The target is UPF0250 protein COA42_05480, from Gammaproteobacteria.

Target sequence: MSEQTPPKIEFPCPDYLIKSMGVATDDYKQAVLAVMDKHAPGYDLDKVTVKPSRNGRFISVTVFIVATGLPQLQAIFDDLKKHPSTKMVL

Starting nanobody, numbered sequentially along the chain: EVQLVESGGGLVQAGGSLGLSCSASGLTVSSSSNGWYRQAPGKQREFVARILTDGTTHYADTVKGRFTISRDNAKNTVYLQMNSLKPEDTAVYYCSSQVSIFNLYWGQGTLVTVSS

The predicted pose of the binder on its target:
């Protein structure tokens, strides 16, 4: 928590970035999107991107949501991390 | 300690241009998602523009074609070039840097006033 300059806007935060990297399978993108459907319904599908790692073994799925609070972000993080294919959540 | 310092705000006539900059310390802009948000009096903060680590940019529909986000990794600085300004662009502009799902940093804001 920063005490330096409190922001005037904390939550809700539109266009909040979630990036999840995992094993490069068709199922992994859908697994990430299922987590977003559960915790941040209404995110913009047009802004979802999928990028392979340099060696092709992983994909990064990027989604932008309306962040409504720390409990939501924690729930997203926990659900993404427990998926066996997830390597990193940013 | 992370600091983001905006500069370049001011008064400009409608149709004019203004360039904002956001100088970062305590983090590396090339390793984070950097963006600009704005808040007009009596309104909620809204997204303006973002540049991702890979250089991909996103813009709010209300600013597409008029605003350009960029960054200079050597100066650790993010820019927002605003052209064809309208009175509805009047707001405090905040630079943001998101380093993780839990860490979003803000600057203190710079005021842009667009008069008709």
């Amino acid at each position: 928590m920063s005490e330096q300059t409190p922001p005037k806007i904390e939550f809700p935060c539109p266009d909040y970035l979630i990036k999840s990297m995992g094993v490069a399978t068709d199922d992994y993108k859908q697994a990430v999107l299922a987590v977003m459907d559960k915790h941040a319904p209404g995110y913009d599908l047009d802004k979802v991107t999928v990028k392979p790692s340099r060696n092709g073994r992983f994909i990064s799925v990027t989604v932008f949501i309306v962040a409504t609070g720390l409990p939501q972000l924690q729930a997203i993080f926990d659900d993404l991390k427990k998926h066996p294919s997830t390597k990193m959540v940013l | 300690e992370v600091q983001l310092v905006e500069s370049g705000g001011g008064l400009v006539q409608a149709g004019g241009s203004l360039g904002l900059s956001c100088s970062a310390s305590g983090l590396t802009v090339s390793s984070s998602s950097n963006g600009w948000y704005r808040q007009a009096p009596g309104k909620q903060r809204e997204f303006v523009a973002r540049i991702l680590t890979d250089g991909t940019t996103h813009y709010a529909d209300t600013v597409k074609g008029r605003f350009t986000i960029s960054r200079d990794n050597a100066k650790n600085t993010v820019y927002l070039q605003m052209n064809s300004l309208k009175p509805e662009d009047t707001a405090v502009y905040y630079c943001s840097s998101q380093v993780s799902i839990f860490n979003l940093y803000w600057g203190q804001g710079t005021l842009v006033t667009v008069s008709s």

All structures and binding effects here are computational predictions, not measurements.

The first candidate, L52F/S100F, ranks far worse than the starting design. In the original, L52 in CDR2 only grazes target L17 and F64, and S100 in CDR3 grazes target Y16 and L90. The mutant cannot be placed reliably on the target. Aromatic rings may be too bulky here, but their separate effects are unknown.

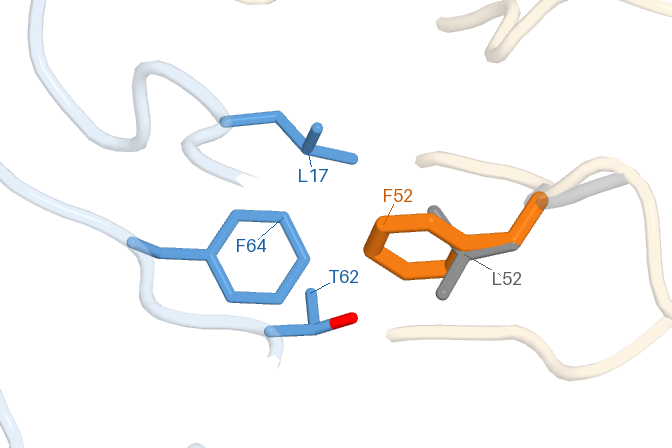
L52F near target L17, T62 and F64, with the variant laid onto the earlier pose (old side chain gray, new one orange, target residues blue). Here and below, any dashes link polar atoms that lie close in one sampled model; the text follows the consensus of the predictions, so the two can differ.

S100D/L104K, also made from the starting design, increases predicted affinity. D100 rests against target L90, which serine hardly reached. K104, also in CDR3, keeps leucine's contact with target Y16 and adds C13, while framework W106 loses target P7. Lysine's long aliphatic stem can plausibly lie along the surface with its charge in solvent. Either mutation could explain the gain, and both go forward in what is now the current lead.

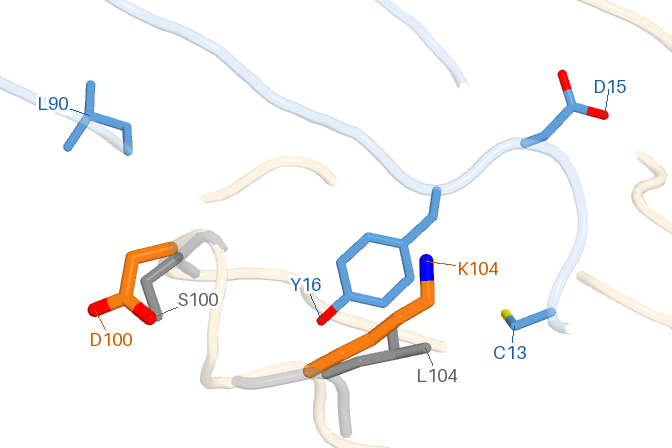
S100D and L104K beside target C13, D15, Y16 and L90.

F102D/K104G is predicted to bind much more weakly than the current lead. F102 in CDR3 normally lies against the target helix at L73, Q74 and F77, and K104 covers target C13 and Y16. No dependable complex emerges for the mutant. Aspartate is a poor chemical match for that largely nonpolar helix face, and glycine has no side chain to replace lysine's.

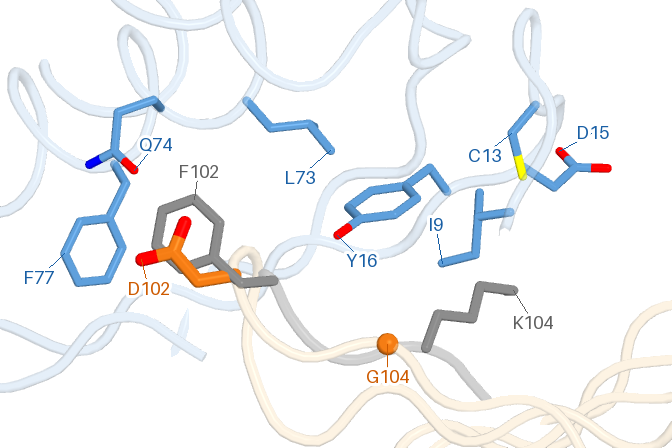
F102D and K104G with target I9, C13, D15, Y16, L73, Q74 and F77.

L52V/F102D gives a large predicted loss. In the current lead, L52 leans on target F64. Valine shortens that side chain, and aspartate again replaces the ring facing the target helix. The binding mode becomes uncertain, and the recurrence of F102D casts suspicion on it without clearing L52V.

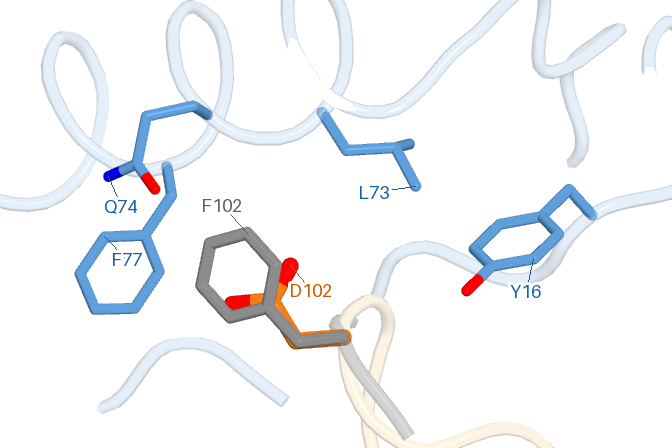
F102D near target Y16, L73, Q74 and F77, with the variant laid onto the earlier pose.

With T53I/Q98M, predicted affinity decreases sharply. Q98 in CDR3 sits against target Y16 and L17 and hydrogen bonds to the L17 backbone. Methionine keeps only the nonpolar contact with L17, having no amide to satisfy the strand's backbone. In CDR2, T53 brushes target K19, whereas I53 finds no lasting partner. The missing hydrogen bond is a likely contributor, though it is not tested alone.

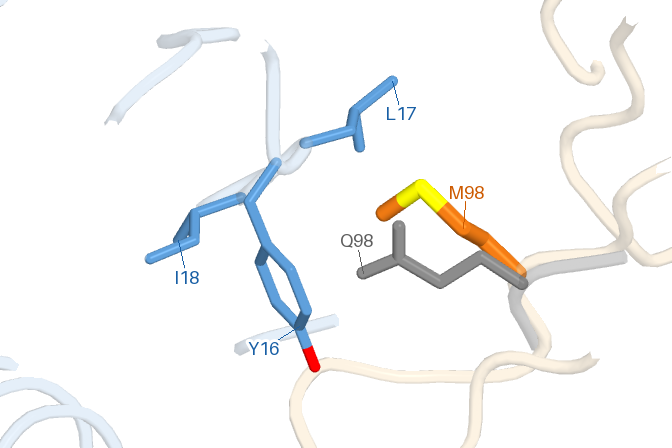
Q98M beside target Y16, L17 and I18.

S33L/D100S is expected to reduce affinity greatly. In CDR1, leucine makes firmer contact with target L17 than S33 does, and binder I101 gains a backbone hydrogen bond with target L90. However, serine at 100 only skims target Y16 and L90. The added contacts do not explain the result. Losing aspartate may matter, as may the extra bulk at 33.

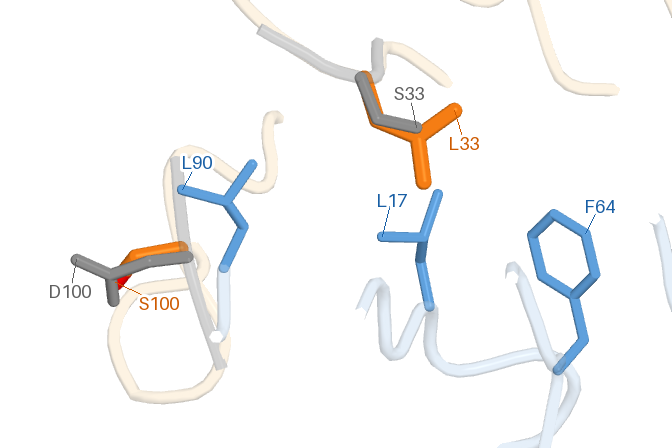
S33L and D100S with target L17, F64 and L90.

Q98F/F102R ranks far below the current lead. The phenylalanine side chain cannot reproduce Q98's hydrogen bond to the target L17 backbone, and arginine brings a charge to the position facing target L73 and F77. With no trustworthy model of the complex, these remain chemical inferences.

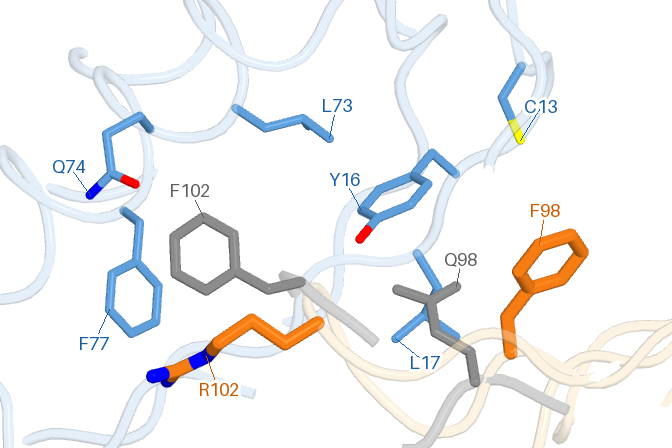
Q98F and F102R with target C13, Y16, L17, L73, Q74 and F77.

For L52V/N103K, the predicted loss is large. V52 contacts target L17 in place of F64, and binder I101 loses target V89. Position 103 in CDR3 makes only glancing contact with target Y16 as either asparagine or lysine. Leaving F64 could be costly, but the added positive charge could also contribute.

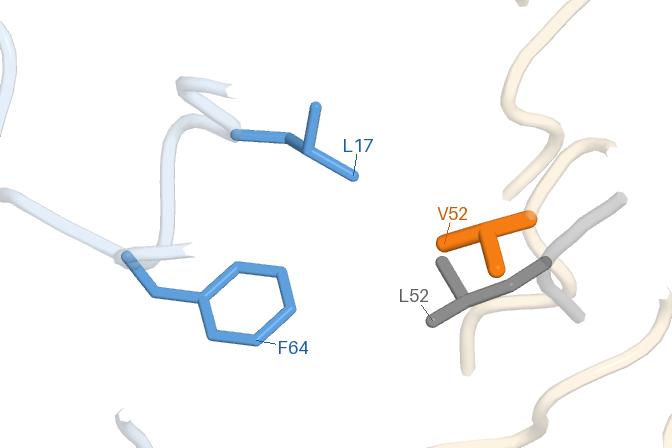
L52V between target L17 and F64.

Q98S/I101V is predicted to bind far more weakly. In the current lead, I101 in CDR3 nestles among target I18, L73, F77, V89 and L90 and makes a backbone hydrogen bond with target Y16. Valine would fill less of this hydrophobic pocket, and serine is probably too short to reach the target L17 backbone as Q98 does. The mutant's placement is too uncertain to check either idea.

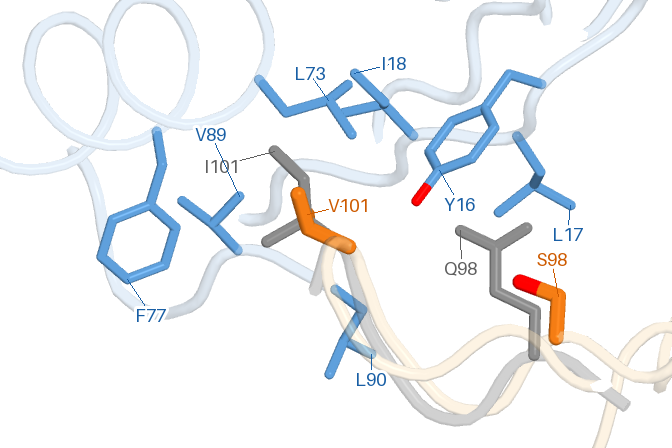
Q98S and I101V with target Y16, L17, I18, L73, F77, V89 and L90.

Predicted affinity decreases steeply with L52Y/D54G. Tyrosine keeps target F64 and adds L17, but glycine removes the salt bridge between D54 in CDR2 and target K51. Binder I101 also slips away from target V89. The lost charge pair, a more flexible loop or the larger ring could each be responsible.

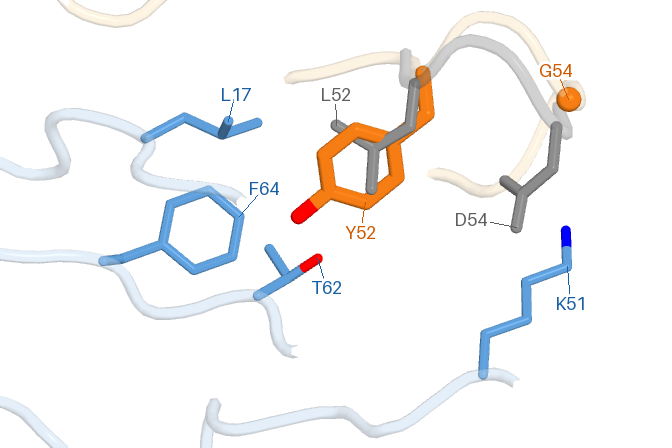
L52Y and D54G with target L17, K51, T62 and F64.

R50Y/F102E ranks much worse. R50 in CDR2 forms a salt bridge with target D15 and lies against D15 and F64, and neutral tyrosine cannot supply that charge pairing. Glutamate meanwhile puts an acid where F102 meets the nonpolar side of the target helix. The prediction settles on no convincing arrangement.

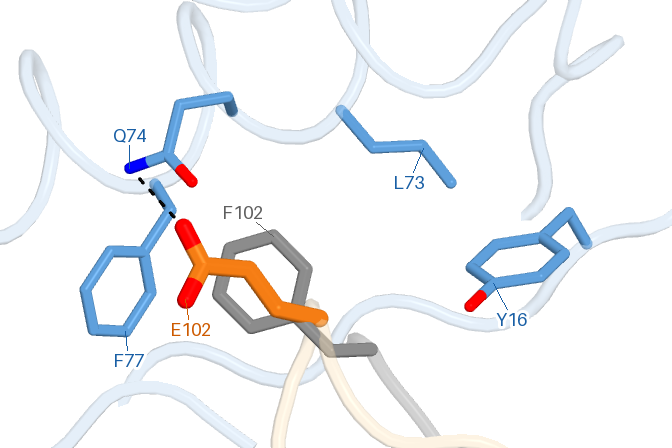
F102E near target Y16, L73, Q74 and F77.

R50H/Q98L is expected to reduce affinity severely. Histidine is shorter than arginine and mostly uncharged, making it a weak substitute opposite target D15. Leucine lacks the amide that Q98 offers to the target L17 backbone. Both mutations would weaken polar links to the same strand, which may be why no reliable complex forms in the model.

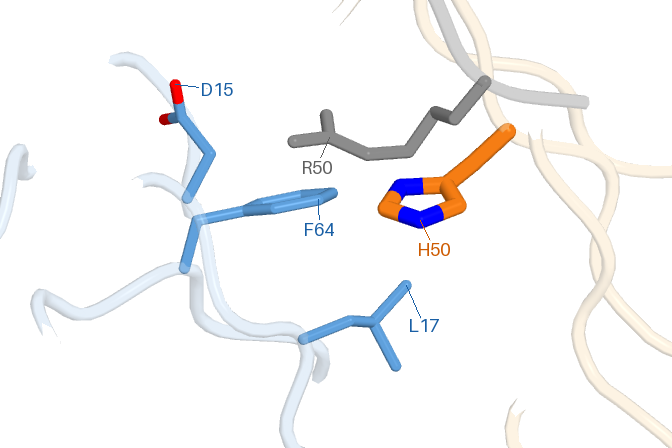
R50H near target D15, L17 and F64.

T53L/N103F brings a predicted loss. L53 gives up threonine's faint contact with target K19, and F103 approaches target Y16 no more firmly than asparagine does. The contacts say little about the cause, though both mutations add hydrophobic surface that the target does not appear to bury.

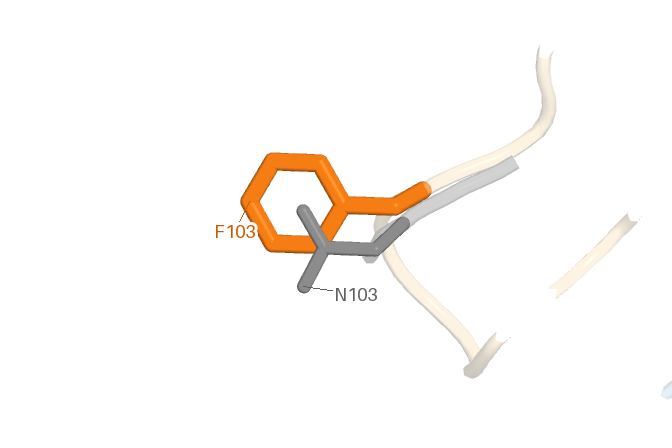
N103F, with no target residue close enough to be drawn.

D100S/F102Y causes a large decrease in predicted affinity. Y102 keeps target L73 and F77 and hydrogen bonds to target Q74, while S100 again loosens the contact with target L90. Even this conservative aromatic swap fails to rescue a design lacking D100. That hints at a role for the aspartate, although the tyrosine hydroxyl may carry its own cost.

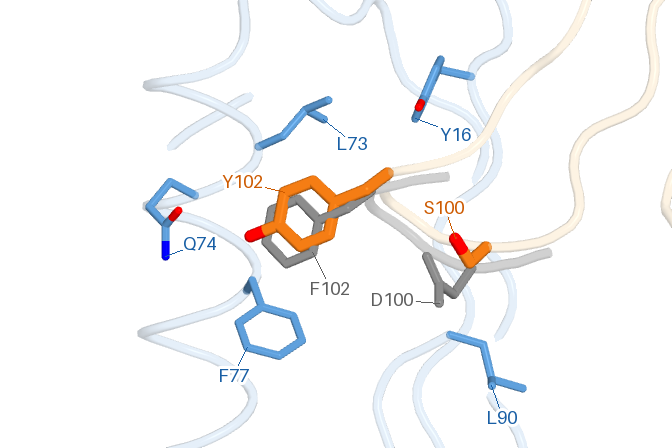
D100S and F102Y with target Y16, L73, Q74, F77 and L90.

S33T/L52E is predicted to bind more tightly than the current lead. T33 remains at the fringe of target L17, and E52 keeps leucine's contact with target F64. Elsewhere, framework R45 gains target E10, and H58 in CDR2 moves from target F64 to K47. Glutamate's methylenes may preserve the nonpolar contact while its carboxylate suits a surface with nearby lysines, but the contacts do not single out either mutation. This candidate becomes the current lead.

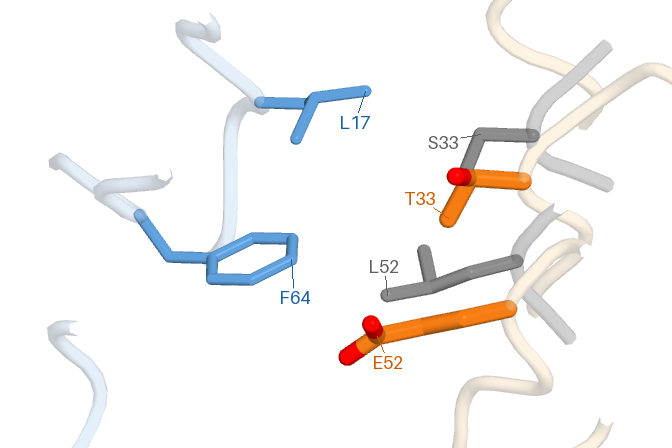
S33T and L52E beside target L17 and F64.

R50Y/E52Y ranks far worse than this new lead. Y50 keeps target F64 but loses the contact and salt bridge with target D15, and Y52 shifts from F64 to target L17. Binder R45 also loses its contact and salt bridge with target E10. The mutant sheds an unfavorable approach between R50 and target K47, both positive, yet this apparently cannot offset the missing charge pairs.

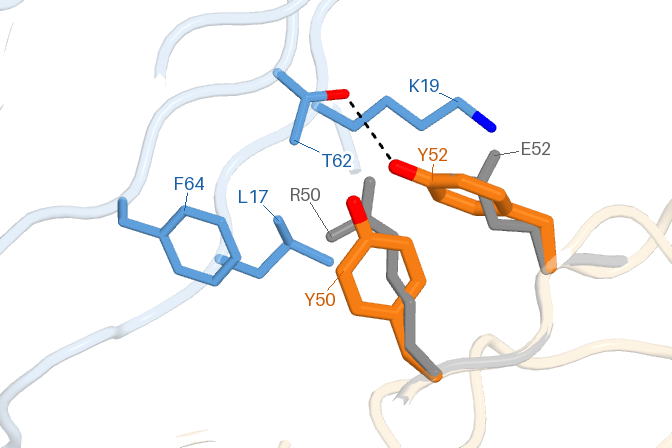
R50Y and E52Y with target L17, K19, T62 and F64, with the old binder laid onto the new pose.

A large predicted loss accompanies F102L/K104H. Leucine reaches the same target residues as F102, namely L73, Q74 and F77. H104 retains target I9 and Y16 and hydrogen bonds to Y16, but loses C13. Binder R50 trades its salt bridge with target D15 for a hydrogen bond to that residue's backbone, and E52 pairs with target K19. This reshuffling leaves the cause unclear, though leucine may cover the helix less fully than a ring.

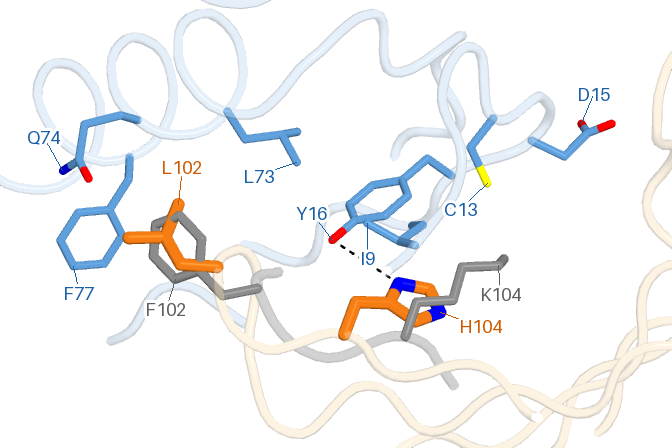
F102L and K104H with target I9, C13, D15, Y16, L73, Q74 and F77.

With E52D/I101L, predicted affinity decreases. The shorter D52 hardly reaches target F64. L101 keeps the backbone hydrogen bond with target Y16 and the contacts with I18 and F77, but loses target I76, V89 and L90, including the backbone hydrogen bond with L90. Since the mutations preserve charge and hydrophobicity, side-chain reach and shape probably account for the difference.

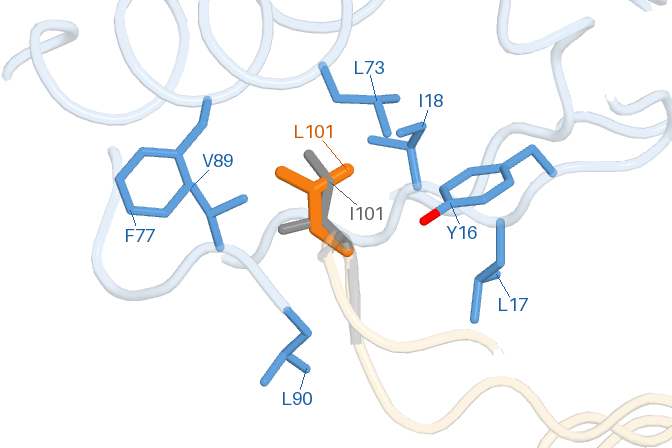
I101L with target Y16, L17, I18, L73, F77, V89 and L90.

The best design overall carries S33T/L52E/S100D/L104K. It ranks far better than the starting nanobody, and its interface is predicted with confidence.

Final sequence: EVQLVESGGGLVQAGGSLGLSCSASGLTVSSSTNGWYRQAPGKQREFVARIETDGTTHYADTVKGRFTISRDNAKNTVYLQMNSLKPEDTAVYYCSSQVDIFNKYWGQGTLVTVSS

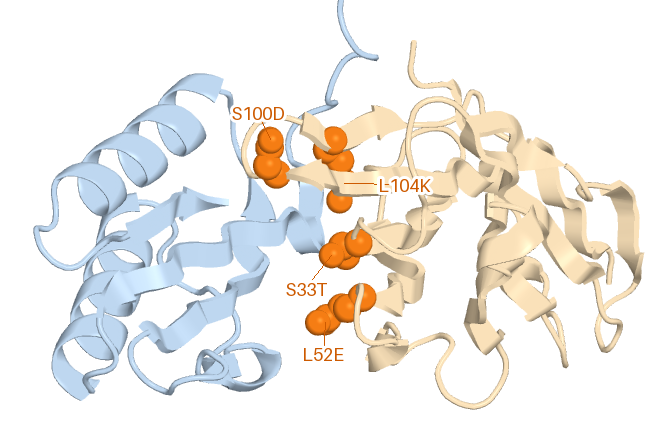
The final complex, with the target pale blue, the binder pale orange and side chains that differ from the start as orange spheres.

The predictions favor a binder that combines a closely fitted hydrophobic CDR3 tip with polar links to the target strand from P14 to L17. At the tip, they prefer isoleucine at 101 for the pocket of target I18, I76, F77, V89 and L90, and phenylalanine at 102 for the helix at L73, Q74 and F77. Along the strand, they favor glutamine at 98 for the target L17 backbone and arginine at 50 for target D15. Framework Y37 and F47, never varied, also engage target P14 and D15, while R45 pairs with target E10.

Around this core, the favored residues are aspartate at 100 against target L90, lysine at 104 across target I9, C13 and Y16, glutamate at 52 against target F64, and a small threonine at 33. Every candidate changes a pair of residues, so these preferences are inferred from combinations. The predictions argue against charges at 102, reshaping 101, removing the amide at 98 or the positive charge at 50, aromatic or shortened side chains at 52, and added hydrophobic bulk at peripheral positions such as 53 and 103.